A helical minibinder against a DUF596 domain-containing protein

We start with a minibinder of 71 residues that lays two helices against its target, a DUF596 domain-containing protein from Gammaproteobacteria. The structures and binding effects we discuss all come from computer prediction, not from laboratory measurement.

Here is the target: MKATCKELLEYKENLEGCSISTVWYVTPPERFSEKDFNFNQRKEFFLHLLRMLLETGKIRLGKHGEFLQGSVDELISRYDAAFPKTEGEWETRGEHLWFYEDDCPGGIVWIHDSGYEDWT

And here is the starting binder: MSPAERVRAALRIERILTKDLIDYLTFHHRGVVRKADRGEATEADRARRRTLEVELAIAYAELARLERLLA

This is the structural model for those sequences.
């Protein structure tokens, strides 16, 4: 289930400086009460937020000091393909630590107007 | 809850989880170090030690970022 336009706009300003793990944990608590909001829907919400952040131009994705290459669509597809497939797998992979494992394509780099790169 | 408040709540959750993770990793790291000090470390123990040290470094860096953001 995707984020609403209102959620996207409000998160755009409030996520500055945060790591990719925080993007996972900002899922609104009321979403967990929704009948059809499961692990896969949470993943889709997360991917939608990550896509929005990439589209703002305020972040790039990187790992080991190197930026990931590709279009926004290609990058999101890499995360979708690599992401744990079930909640059980997520728990077994160490939950939010998965974002820092080799299987995860990378993390967020905040690009400041000065050109400063904040590697999270 | 506003998005700003939601982001801070997420950061607080992450801080708790990261501190718990550091405690877990530290406990197991001390165990494998003691085993090495006794001359009892296997190759698997040495590999596990290297993994724990990398994971601890990552967890401490994440904790520092979380504390800065929550300050």
């Amino acid at each position: 289930m995707k984020a609403t336009c209102k959620e996207l706009l409000e998160y755009k300003e409030n996520l500055e400086g945060c790591s990719i793990s925080t993007v996972w944990y900002v899922t609104p608590p009321e979403r967990f009460s929704e009948k059809d909001f499961n692990f896969n829907q949470r993943k889709e919400f997360f991917l939608h937020l990550l896509r929005m952040l990439l589209e703002t131009g305020k972040i790039r994705l990187g790992k080991h000091g190197e930026f990931l290459q590709g279009s926004v669509d290609e990058l999101i597809s890499r995360y979708d393909a690599a992401f744990p497939k079930t909640e059980g797998e997520w728990e077994t992979r160490g939950e939010h630590l998965w974002f820092y494992e080799d299987d995860c394509p990378g993390g967020i780099v905040w690009i400041h107007d000065s050109g400063y790169e904040d590697w999270t | 809850m506003s998005p700003a408040e939601r982001v801070r709540a997420a950061l607080r959750i992450e801080r708790i989880l990261t501190k718990d993770l550091i405690d877990y990793l530290t406990f197991h790291h001390r165990g494998v170090v003691r085993k090495a000090d006794r001359g009892e470390a296997t190759e698997a123990d040495r590999a596990r030690r290297r993994t724990l040290e990398v994971e601890l470094a990552i967890a401490y860096a994440e904790l520092a970022r979380l504390e800065r953001l929550l300050a």

The binder's first helix runs along a largely hydrophobic track. Its Pro3 and Val7 meet the target around Tyr11, its Ala10, Ile13, Glu14 and Leu17 gather around target Tyr25, and its Arg6 pairs with target Glu30. On the second helix, Ile58 and Glu62 reach target Tyr100, while Arg65 and Leu69 hold the target loop containing Gly17 and Cys18. We compare each candidate with the best so far, which I call the working design, and replacements always refer to the binder.

Our first candidate is L69Y, and it is one to drop, with far worse predicted binding. Leu69, near the end of the second helix, rests against target Cys18. With tyrosine there, the binder cannot be placed reliably on the target. A plausible reading is that this spot has too little room for a rigid aromatic ring.

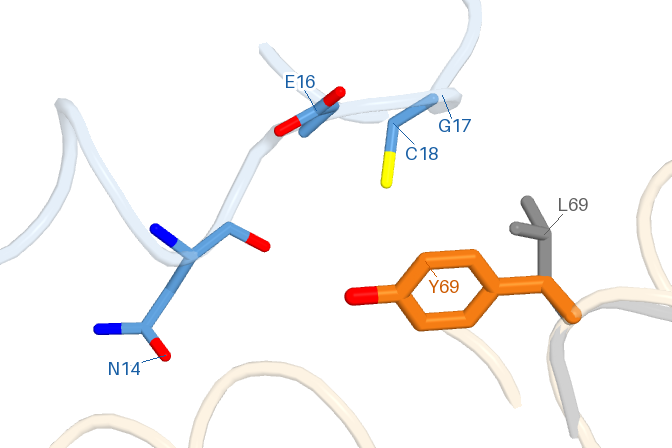
L69Y is laid onto the earlier design's pose beside target Asn14, Glu16, Gly17 and Cys18, with the old side chain gray, the new one orange and target residues blue. The close-ups each come from a single predicted structure, whose polar contacts are dashed; the discussion ignores those that don't recur across predictions.

With M1P, engagement with the target is predicted to intensify. Met1, in the loop ahead of the first helix, has no stable partner, whereas proline settles against target Glu30. Elsewhere, binder Arg65 gives up a hydrogen bond to the backbone of target Trp119. Perhaps the compact ring makes for a more ordered tip. This becomes the working design.

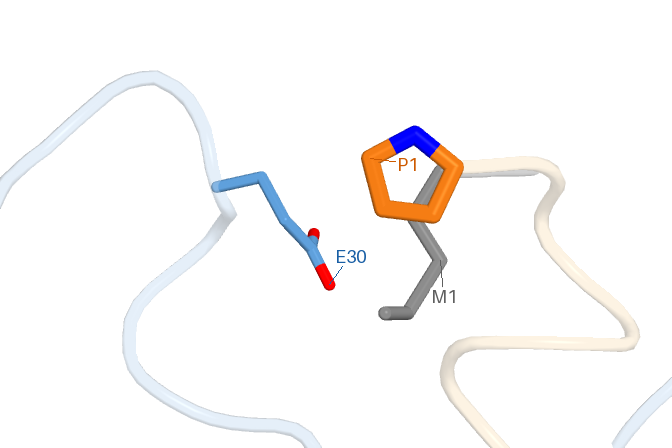
M1P is shown with target Glu30.

As a variant of the working design, E14A+E55Q is predicted to be a far weaker binder. Glu14, on the first helix, hydrogen bonds to target Ser21 and Thr22 and lies against Tyr25, while Glu55, on the binder's second helix, has no lasting contact. It is tempting to blame the removal of those hydrogen bonds, but two things change together, and there is no trustworthy structure of the variant complex to consult.

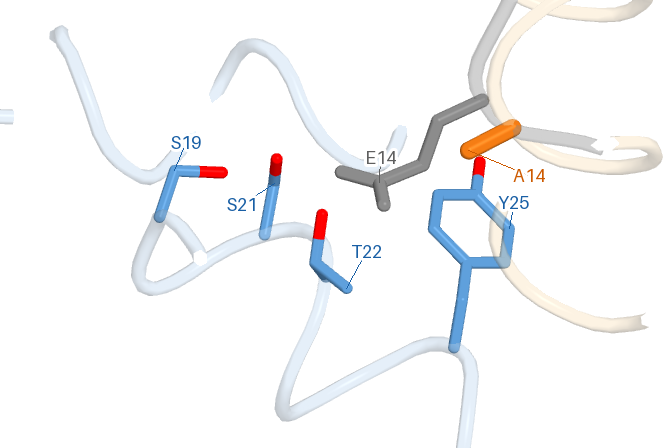
E14A is shown with target Ser19, Ser21, Thr22 and Tyr25.

Following A10I+T18S, the binder is expected to hold the target much more weakly. Both positions lie on the first helix, where Ala10 tucks against target Tyr25 and Val26 and Thr18 only grazes target His96. No dependable binding position emerges for the variant. Isoleucine may crowd a space suited to a methyl group, although we cannot separate its effect from the serine's.

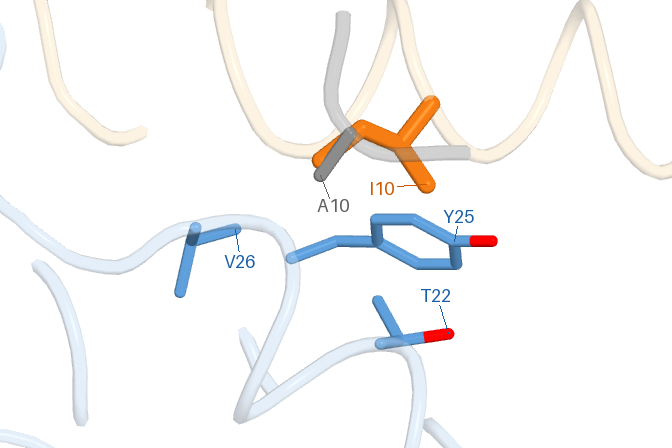
A10I appears alongside target Thr22, Tyr25 and Val26.

The E14L+L69M mutant should, by prediction, bind about as well as the working design. Leucine at 14 loses glutamate's hydrogen bonds but still touches target Ser21, Thr22 and Tyr25, and adds His96. Methionine at 69 covers target Gly17 and Cys18, just as leucine does in the working design. So those hydrogen bonds look dispensable, or at least exchangeable for nonpolar contact. Neither replacement is carried forward.

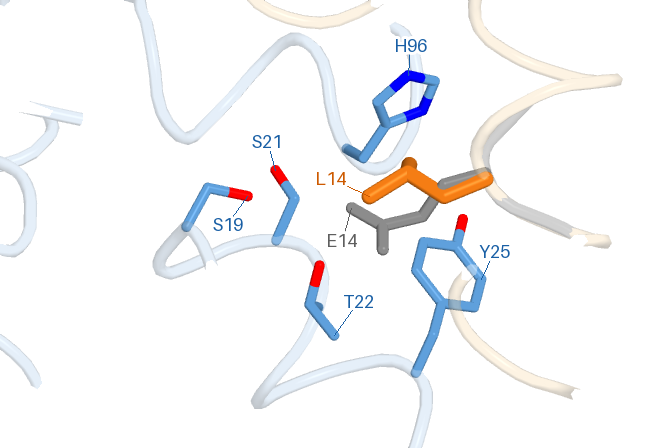
E14L is shown among target Ser19, Ser21, Thr22, Tyr25 and His96.

The R65S+L69H variant is one to discard, as its computed binding is far worse. Binder Arg65 hydrogen bonds to the backbone of target Gly17, forms a salt bridge with Asp118 and leans on Thr120, linking two distant stretches of the target chain. Serine has neither that reach nor that charge, and histidine puts a polar ring where Leu69 meets target Gly17 and Cys18. Either could explain why no convincing complex forms.

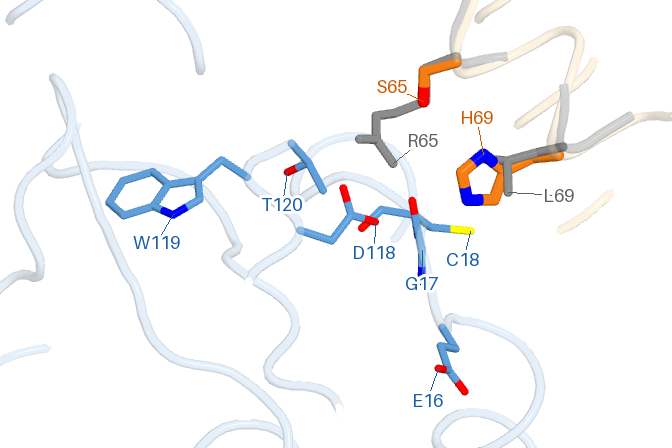
R65S+L69H is laid onto the earlier design's pose, with target Glu16, Gly17, Cys18, Asp118, Trp119 and Thr120.

With I13T+I58E, the modelled engagement grows stronger. On the first helix, threonine preserves isoleucine's contact with target Tyr25, using a smaller, more polar side chain with similar branching. On the second, Ile58 lies against target Tyr100, and glutamate finds no consistent partner. These contacts do not explain the gain. Both replacements enter the working design.

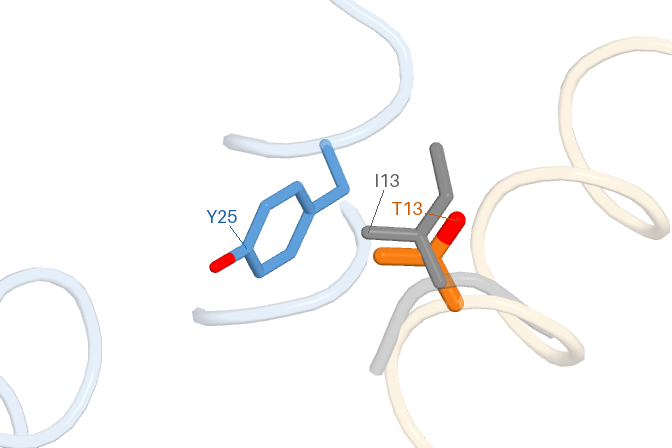
I13T is shown with target Tyr25.

As a variant of that design, L17Y+R65N is expected to be a much weaker binder. Leu17, on the first helix, sits against target Tyr25 and His96, and binder Arg65 bonds to the backbone of target Gly17. The variant's placement is too uncertain to read contacts from. Tyrosine may be too bulky beside those two rings, asparagine may be too short to reach the loop, or both.

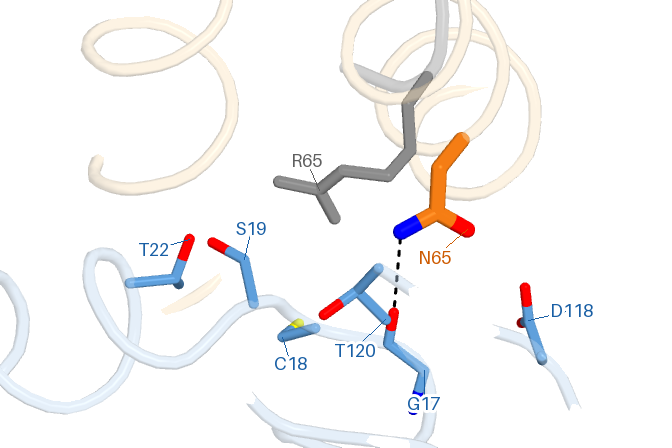
R65N appears with target Gly17, Cys18, Ser19, Thr22, Asp118 and Thr120.

Following E14K+R65Q, predicted binding is far weaker. The binder shifts to a different position, where neither new side chain keeps hold of the target. Gone are the bonds from Glu14 to target Ser21 and Thr22, and from Arg65 to target Gly17. One replacement reverses a charge and the other removes one, and we cannot divide the damage between them.

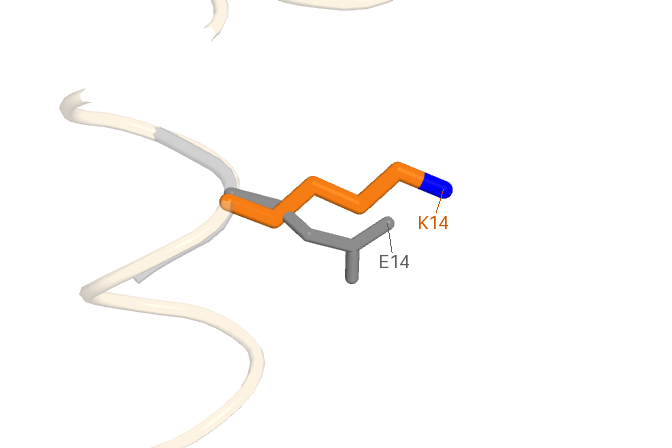
E14K is shown with the old binder laid onto the variant's pose.

The P3I+R6W mutant is expected to bind far less avidly than the working design. At the start of the first helix, isoleucine retains proline's contacts with target Glu10 and Tyr11 and adds Glu7. Binder Arg6 hydrogen bonds to target Tyr11 and the backbones of Val26 and Pro28, whereas tryptophan merely lies against Val26, Pro28 and Pro29. Farther along, binder Val7, Leu11 and Thr13 lose touch with target Leu15, Thr22 and Tyr25, respectively. That suggests a loosened helix, which a new salt bridge from binder Arg68 to target Asp118 does not make up for.

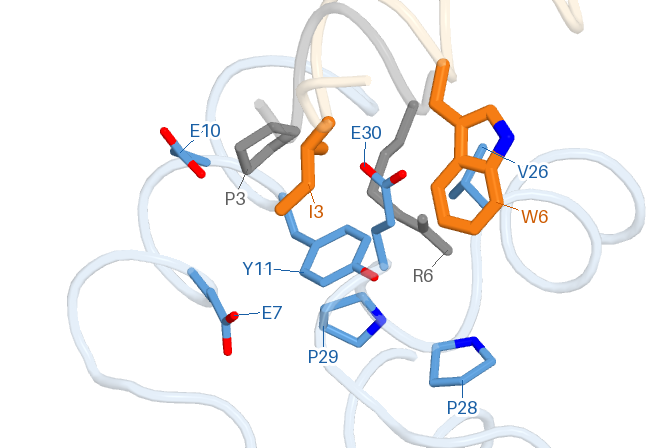
P3I+R6W is shown with target Glu7, Glu10, Tyr11, Val26, Pro28, Pro29 and Glu30.

The E14G variant is a keeper, with better predicted binding. Glycine gives up the hydrogen bonds to target Ser21 and Thr22 and only brushes Tyr25. Meanwhile, binder Leu21 gains contact with target Tyr100 and binder Glu62 bonds to target Ser19, although binder Leu11 leaves target Cys18. Burying a carboxylate means stripping away its water, so glutamate may cost as much as its bonds return, and removing the side chain may let the helices settle differently. We carry Gly14 forward.

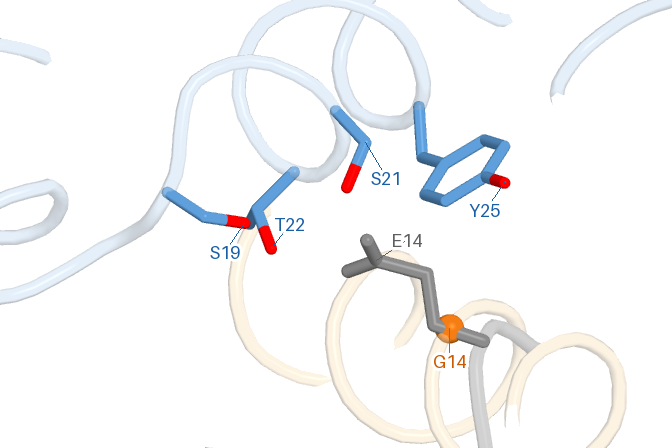
E14G appears beside target Ser19, Ser21, Thr22 and Tyr25.

With R65K, computed engagement fades sharply. In the working design, Arg65 contacts target Gly17, Asp118 and Thr120, and with lysine the binder has no well-defined seat. This single replacement preserves the positive charge, so charge alone appears insufficient. The site probably depends on arginine's longer reach and its flat guanidinium group, which donates hydrogen bonds in several directions.

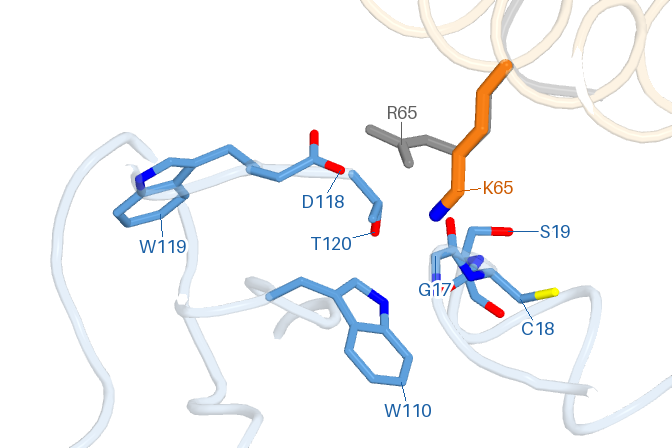
R65K is laid onto the earlier design's pose, with target Gly17, Cys18, Ser19, Trp110, Asp118, Trp119 and Thr120.

As a variant of the working design, P1N+E55Q is predicted to be a stronger binder. Pro1 by now only skims target Glu30, and asparagine hydrogen bonds to it. Glu55 has no regular partner, and glutamine bonds to the backbone of target Tyr100. Binder Glu58 also comes against that tyrosine, while binder Val7 loses target Tyr11. Each amide supplies a side-chain hydrogen bond donor where there was none, so either may help, and we keep both.

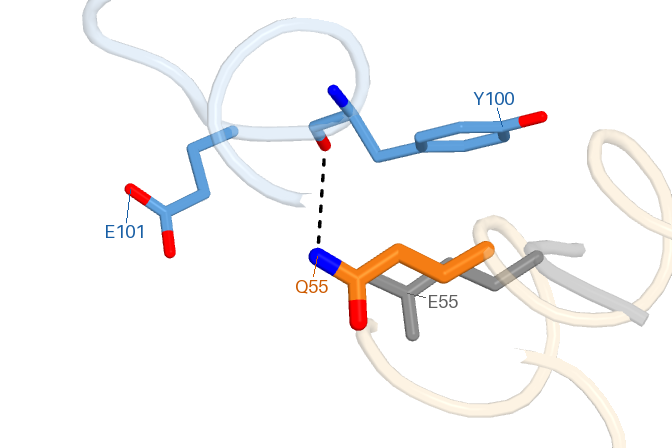
E55Q is shown with target Tyr100 and Glu101.

The Q55N+E62G variant is one to leave behind, with far worse modelled binding. Asparagine is a carbon shorter than glutamine and no longer bonds to the backbone of target Tyr100. Glycine removes the bond from position 62 to target Ser19, and binder Glu58 also slips off target Tyr100. Glycine might destabilize the second helix as well, but neither replacement is tested alone.

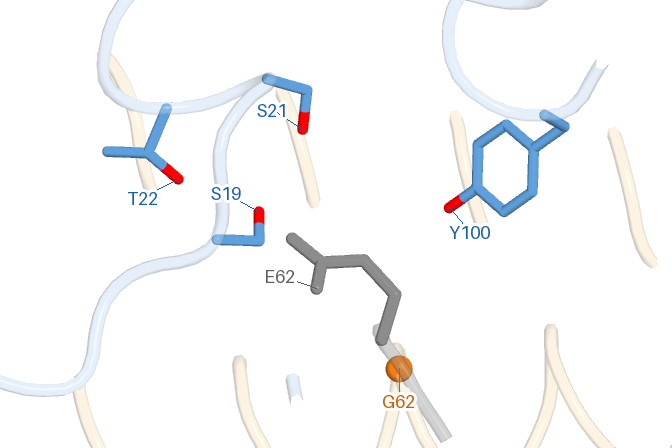
E62G appears with target Ser19, Ser21, Thr22 and Tyr100.

The L69V mutant is predicted to bind much less avidly than the working design. Leucine reaches target Cys18, whereas valine makes no sustained contact, and the whole binder sits differently. Valine is hydrophobic too, but it is shorter and branches next to the backbone, so length and shape seem to matter here.

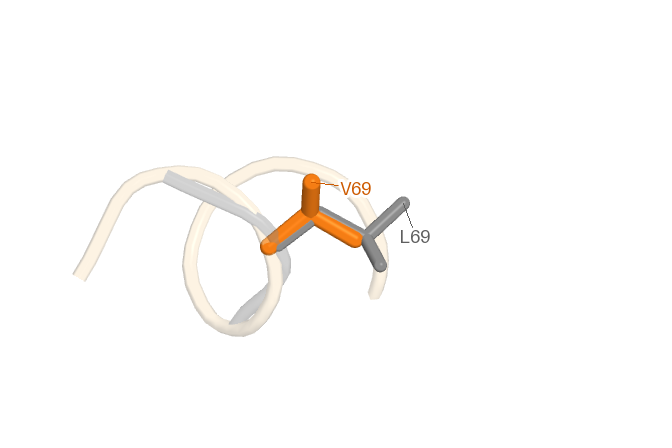
L69V is shown with the old binder laid onto the variant's pose.

The E62L variant is one to drop, since its expected binding is far worse. Glu62 hydrogen bonds to target Ser19, which a leucine side chain cannot do, and the variant yields no credible arrangement with the target. Here position 62 changes by itself, which supports the idea that this spot needs a polar partner.

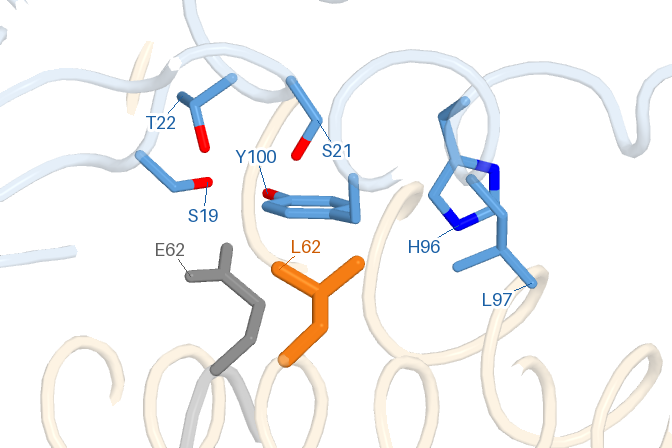
E62L is shown among target Ser19, Ser21, Thr22, His96, Leu97 and Tyr100.

The best design overall is therefore the one reached with P1N+E55Q, which differs from the start by M1N+I13T+E14G+E55Q+I58E. Its predicted binding is far better than the starting design's, and its interface is modelled with confidence.

Here is its sequence: NSPAERVRAALRTGRILTKDLIDYLTFHHRGVVRKADRGEATEADRARRRTLEVQLAEAYAELARLERLLA

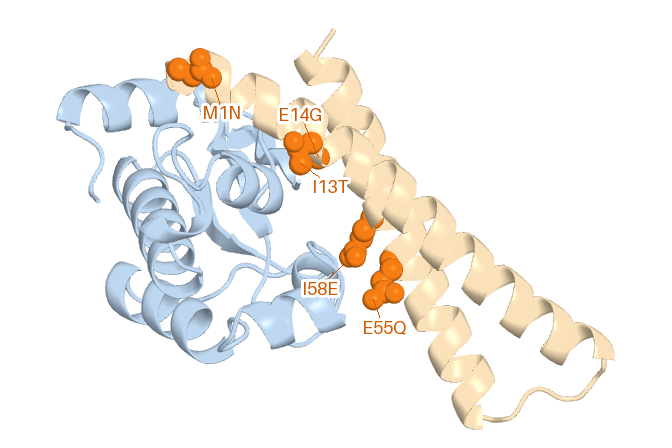
The whole final complex has the target in pale blue and the binder in pale orange, with side chains that differ from the start as orange spheres.

So what does this target want from a binder? The clearest evidence is on the second helix, where the predictions favor arginine at 65 to link target Gly17 and Asp118, glutamate at 62 for target Ser19, and leucine at 69 against target Cys18. Lysine at 65, leucine at 62, and valine or tyrosine at 69 are each very costly alone, while methionine at 69 is tolerated in the one pairing tried.

On the first helix, the predictions favor keeping Pro3 and a hydrogen-bonding Arg6 near target Tyr11, with small Ala10 and aliphatic Leu17 around target Tyr25. Bulkier residues at these positions fare badly, though always in pairs. Position 14 does best as glycine and does not seem to need glutamate's hydrogen bonds, which leaves the poor showing of E14A+E55Q unexplained.

Around this core, the predictions favor asparagine at 1 for target Glu30 together with glutamine at 55 for the backbone of target Tyr100, and threonine at 13 together with glutamate at 58. What they advise against is adding bulk where the first helix fits closely, and shortening or stripping the polar side chains that anchor the second.